# Mutations in a nanobody against a ToxN/AbiQ family toxin

The target is a type III toxin-antitoxin system toxin of the ToxN/AbiQ family, from Lachnospiraceae.

Target sequence: MALSFYDIDKEYVKYLQEGERNERGFTRVPNIEYPRNLPKFTCGVVLDVHEYKYYVPVSSYKMQKPDNILINIESERYNKVKGSLRFNYMFPVPDECINERIIADDPNKILLNLEWKFCNENEIRIRNKAKQTYSKVINKVNPSIVNNSCDFKLLERLCAEYQKQC

Starting nanobody, numbered sequentially along its chain: QVQLQESGGGVVGPGGSLRLACAFSGRVSSSYIMAWFRQTPGEERDFVAAISSNGKHTSYGDFVEGRFTITRDNAKNTVNLQMNFLKPEDTADYYCAASDGNNLFPEDFYWGQGTQVTVSS

All structures and binding outcomes here are predictions from modeled complexes, not measurements.

## Step 1: N102D/L104W

The CDR3 mutations N102D/L104W weaken predicted binding, so the starting design stays. Originally, binder Asn102 rests against target Arg21, binder Leu104 contacts target Phe26 and Arg28, and both form backbone hydrogen bonds with target Thr27. The variant cannot be placed reliably, leaving the effects of added charge and bulk unresolved.

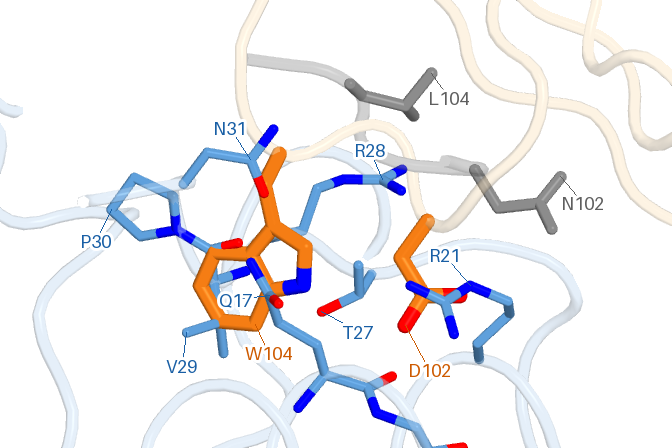
N102D/L104W overlaid on the earlier pose near target Arg21, Thr27 and Arg28, with old side chains gray, new ones orange and target residues blue. The close-ups each come from a single predicted structure, whose polar contacts are dashed; only those that persist from model to model count as bonds in the text.

## Step 2: G101K/N103H

G101K/N103H is predicted to bind far worse and is dropped. In the starting CDR3, the Gly101 backbone hydrogen-bonds to target Arg21, while Asn103 touches target Thr27 and hydrogen-bonds to the target's Val29 backbone. Larger side chains may disturb this close fit, though no dependable model confirms it.

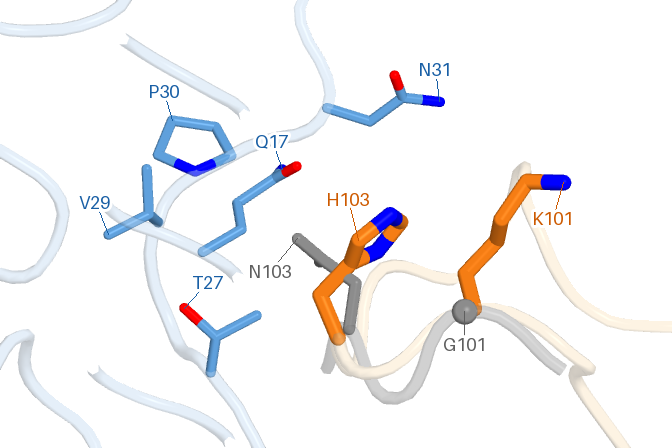
G101K/N103H near target Gln17, Thr27 and Val29.

## Step 3: I33A/K56R/E107D

With I33A/K56R/E107D, predicted binding is much stronger, making this the best design so far. In CDR1, Ala33 retains little of isoleucine's contact with target Phe26. Neither lysine nor arginine at CDR2 position 56 engages the target consistently. In CDR3, shortening Glu107 to aspartate exchanges a salt bridge with target Lys40 for a hydrogen bond to Ser59, on a target strand. The shorter acid may fit better there, but no single mutation can be credited.

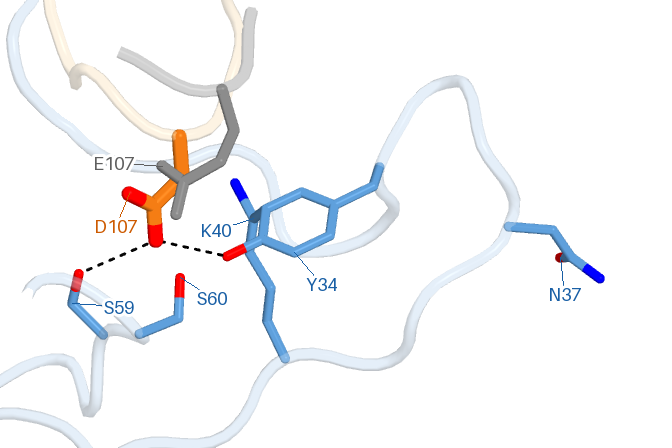
E107D near target Lys40 and Ser59.

## Step 4: S52N/N102D

The calculation favors S52N/N102D, and both mutations are carried forward. In CDR2, Asn52 keeps serine's contact with target Phe26 and adds a hydrogen bond to the target's Gly25 backbone, plausibly because the amide reaches farther. Binder Asp102 preserves asparagine's contacts with target Arg21 and Thr27 while placing a negative charge near the arginine. Elsewhere, binder Ala33 and Glu44 settle against target Phe26 and Met63, respectively, and binder Asp108 loses a hydrogen bond to the target's Asn31 backbone. Since N102D is compatible with a gain, tryptophan becomes the likelier problem in step 1.

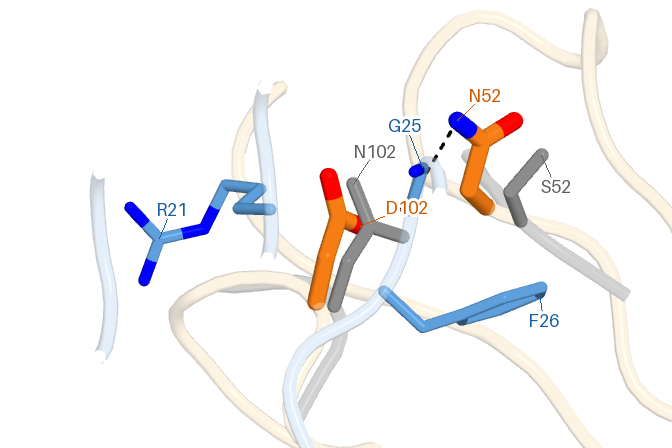
S52N/N102D beside target Arg21, Gly25 and Phe26.

## Step 5: L104W/F105V

Predicted affinity is far lower with L104W/F105V, which is discarded. Binder Trp104 keeps leucine's contacts and adds a backbone hydrogen bond to target Arg28. Binder Val105 retains target Pro30 and Tyr89 as partners, gains Arg28, and gives up phenylalanine's reach to Lys40 and Pro57. Meanwhile, binder Ala33, Ala50 and Asn52 stop packing against target Phe26. The bulky indole may rearrange that region, although this need not be the cause of the decline.

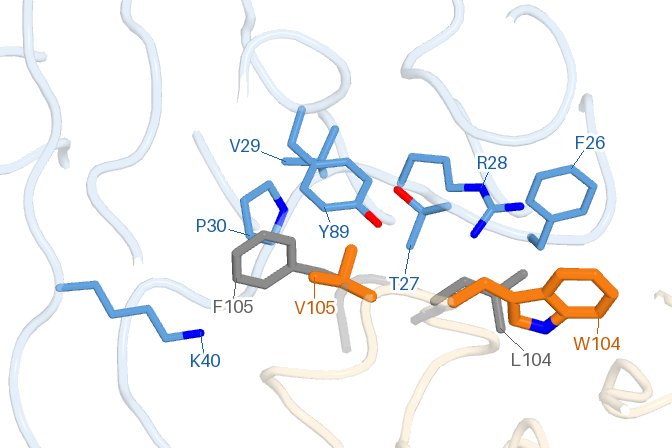
L104W/F105V among target Phe26, Arg28, Pro30 and Tyr89.

## Step 6: N103V/L104W/F105V

N103V/L104W/F105V is strongly disfavored by the calculation relative to the best design so far, and is not kept. Binder positions 104 and 105 behave as in step 5, with the same losses around target Phe26. Binder Val103 still touches target Thr27 but, lacking an amide, forfeits the hydrogen bond to the target's Val29 backbone.

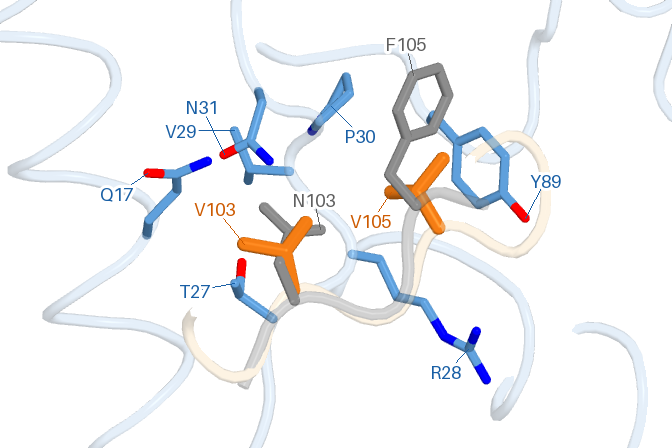
N103V and F105V near target Thr27, Val29 and Pro30.

## Step 7: N103V/L104W

N103V/L104W is also predicted to bind far worse and is set aside. Retaining binder Phe105 therefore does not rescue this pair. Valine cannot make asparagine's side-chain hydrogen bonds, but the modeled placement is too uncertain to show what becomes of the contacts along target residues Phe26 to Val29.

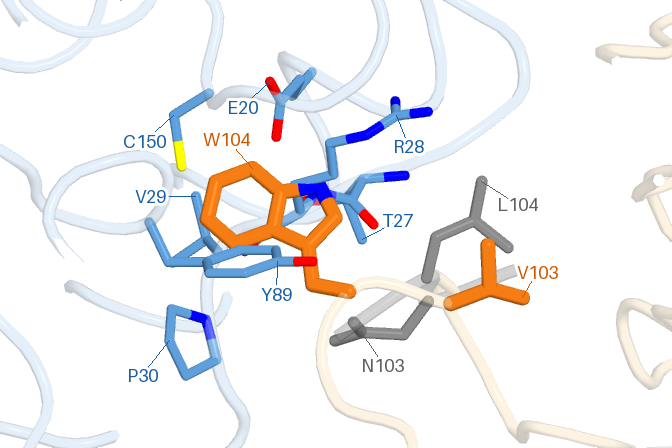
N103V/L104W superimposed on the earlier pose beside target Thr27, Arg28 and Val29.

## Step 8: A33L/L104W

A33L/L104W makes predicted binding much weaker, so the step 4 design stands. Binder Leu33 contacts target Phe26 as alanine does, and Trp104 again adds a backbone hydrogen bond to target Arg28. However, binder Ala50 and Asn52 lose their packing with target Phe26, and binder Phe105 loses target Pro57. An extra hydrogen bond is evidently no guarantee of a better prediction.

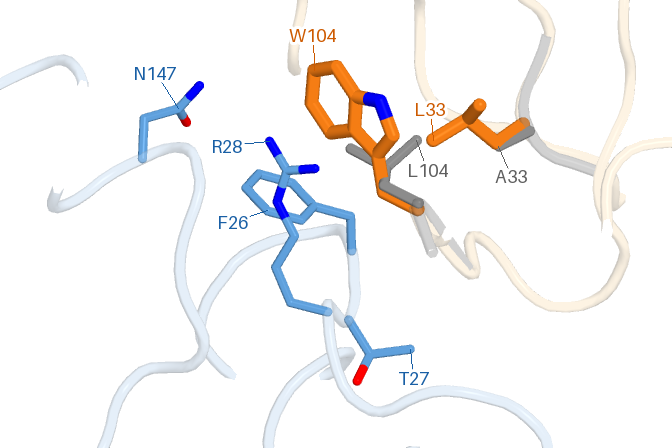
A33L/L104W around target Phe26 and Arg28.

## Step 9: L104F/F109E

The CDR3 pair L104F/F109E is predicted to be very harmful and is rejected. It puts a rigid ring where binder Leu104 meets target Phe26 and Arg28, and an acid where binder Phe109 only grazes target Arg36. Glutamate could in principle pair with that arginine, but without a trustworthy complex, neither mutation's effect can be traced.

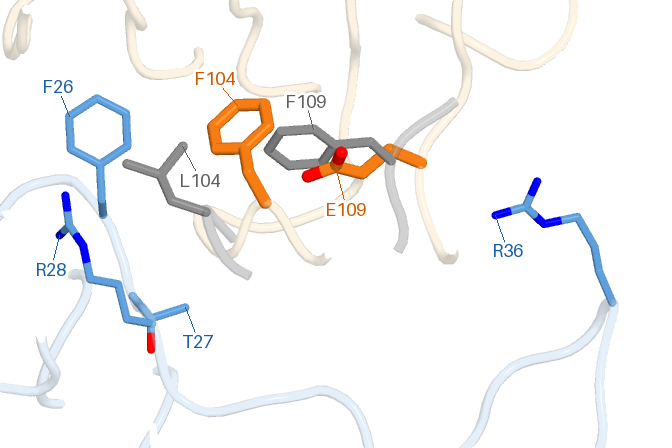
L104F/F109E laid over the earlier pose near target Phe26, Arg28 and Arg36.

## Step 10: A33L/L104W/F105V

A33L/L104W/F105V leaves predicted affinity about unchanged and is not adopted. Binder Leu33 now only brushes target Phe26, while Trp104 and Val105 make the contacts seen in step 5. Binder Glu44 and Asn103 gain hydrogen bonds to target Tyr61 and Asn31, respectively, and binder Ser59 loses one to target Asn147.

Binder Ala50 and Asn52 again lose their packing with target Phe26, so that loss alone cannot explain steps 5 and 8. The three mutations together fare much better than either tested pair, suggesting that their effects depend on one another, though the contacts do not reveal how.

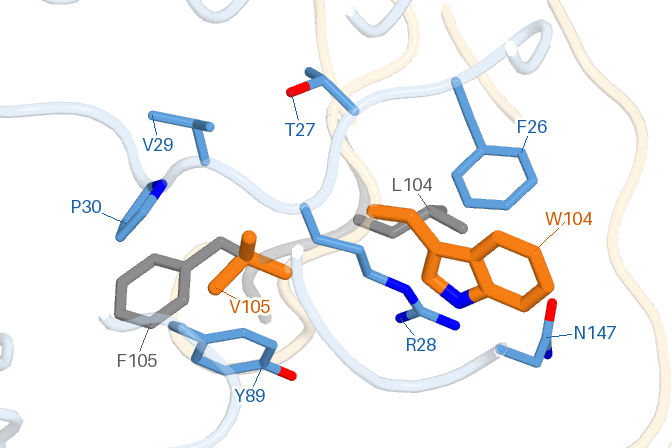
L104W and F105V near target Phe26, Pro30, Tyr89 and Asn147.

## Step 11: L104N/D107W

Predicted binding is far weaker with L104N/D107W, and neither mutation is retained. Binder position 104 loses the hydrophobic side chain lying against target Phe26 and Arg28, while position 107 loses the small acid that hydrogen-bonds to target Ser59. Either change in character could be costly, but the new contacts cannot be assigned with confidence.

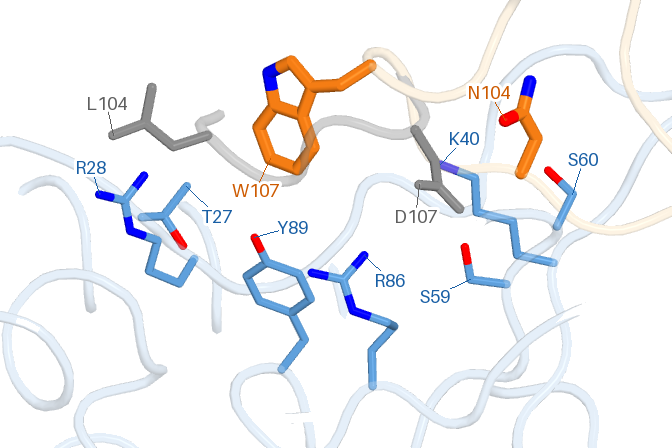
L104N/D107W near target Arg28, Lys40, Ser59 and Arg86.

## Step 12: S59Y/F105L/Y110A

The calculation strongly disfavors S59Y/F105L/Y110A, leaving the best design so far in place. Beforehand, the binder's Ser59 in CDR2 hydrogen-bonds to Asn147 on a target helix. In CDR3, Phe105 lies against target Pro30, Lys40, Pro57 and Tyr89, and Tyr110 against target Arg36. These separate patches change at once and no reliable placement emerges, so the cause remains open.

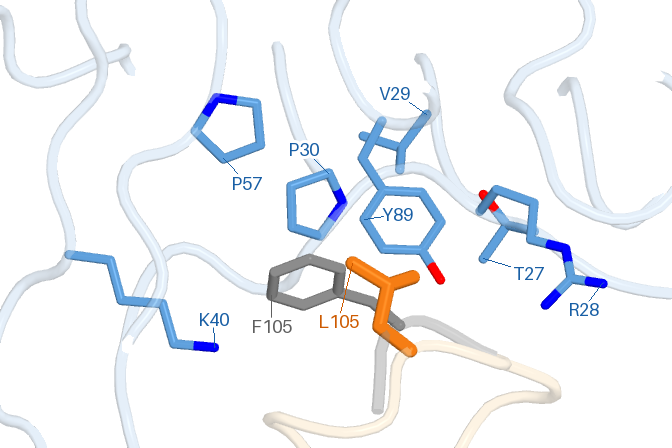
F105L among target Pro30, Lys40, Pro57 and Tyr89.

## Step 13: F105Y/P106I

F105Y/P106I is predicted to be harmless but no real help, and is not carried forward. In CDR3, Tyr105 keeps phenylalanine's contacts except target Lys40, and replacing Pro106 with isoleucine shifts its packing from target Tyr89 to Tyr61. Binder framework residues Arg45 and Asp46 gain contacts with target Tyr61 and Met63, respectively. The gains and losses may roughly cancel.

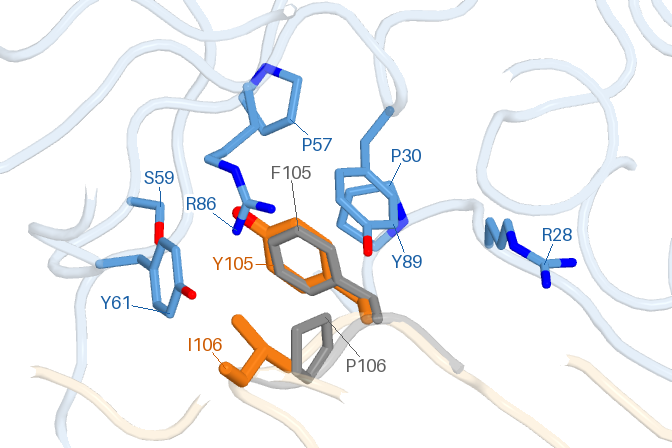
F105Y/P106I beside target Pro30, Pro57, Tyr61 and Tyr89.

## Step 14: D102E/N103T/L104F

D102E/N103T/L104F gives much lower predicted affinity and is dropped. Each mutation preserves broad chemical character but alters length or shape in the CDR3 stretch that contacts target Arg21 and follows the target loop from Phe26 to Val29. Hydrogen bonding to that loop's backbone may demand precise geometry, although the variant's structure is too uncertain to test this.

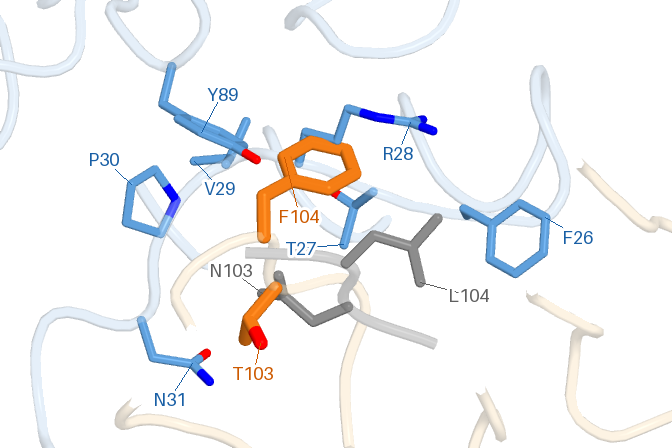
N103T and L104F overlaid on the earlier pose along target Phe26 to Val29.

## Step 15: S99G/F105V

S99G/F105V is predicted to bind better, and both mutations are kept. Neither serine nor glycine at CDR3 position 99 makes a lasting target contact, so any effect there is probably through loop conformation. Binder Val105 again trades target Lys40 and Pro57 for Arg28 while holding Pro30 and Tyr89. Target Arg21 gains a salt bridge with binder Asp102 and loses its hydrogen bond to the binder's Gly101 backbone. Glycine's flexibility and valine's compactness may let the loop settle differently, but their contributions are not separated.

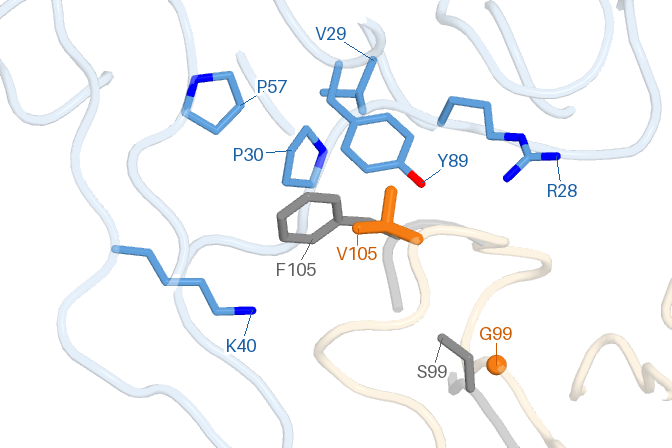
S99G/F105V with target Arg28, Pro30 and Tyr89.

## The final design

The best design overall carries I33A/S52N/K56R/S99G/N102D/F105V/E107D, from steps 3, 4 and 15. It is predicted to bind far better than the start, and its interface is modeled with confidence.

Final sequence: QVQLQESGGGVVGPGGSLRLACAFSGRVSSSYAMAWFRQTPGEERDFVAAINSNGRHTSYGDFVEGRFTITRDNAKNTVNLQMNFLKPEDTADYYCAAGDGDNLVPDDFYWGQGTQVTVSS

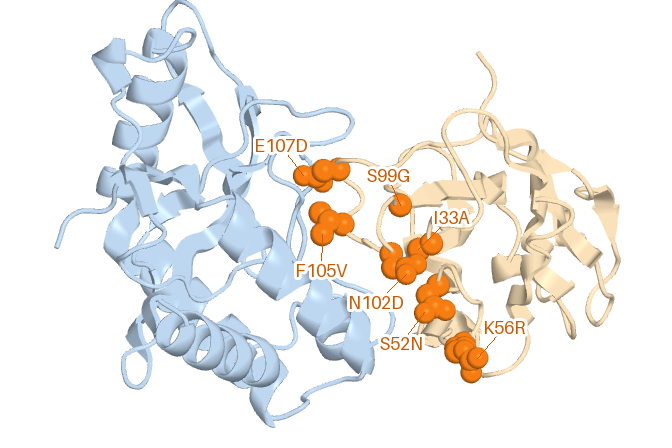
The final complex, with the target pale blue, the binder pale orange and the mutated side chains as orange spheres.

## What this target wants from a binder

The predictions favor a CDR3 that follows the target loop from Phe26 to Pro30, with the backbones of binder positions 102 and 104 bonded to target Thr27. The favored design has a short acid at 102 for target Arg21, asparagine at 103 for the target's Val29 backbone, and leucine at 104 against target Phe26 and Arg28. Position 105 supplies hydrophobic contact with target Pro30 and Tyr89, where valine or an aromatic ring can serve, depending on context.

Binder Ala33, Ala50, Asn52 and His57 surround target Phe26, with the last two also hydrogen-bonding to nearby target backbone. Acids complement the target's positive charges: in the final model, binder Asp107 engages target Ser59 and Arg86, and binder Asp108 pairs with target Lys40. The ring of binder Tyr110 rests against target Arg36.

The predictions argue against replacing binder Asn103 or Leu104. Every variant altering Asn103 is strongly disfavored, and aromatic or polar replacements of Leu104 are disfavored except in one neutral combination. Because these mutations always come with others, the warning applies most firmly to this stretch of CDR3 as a whole.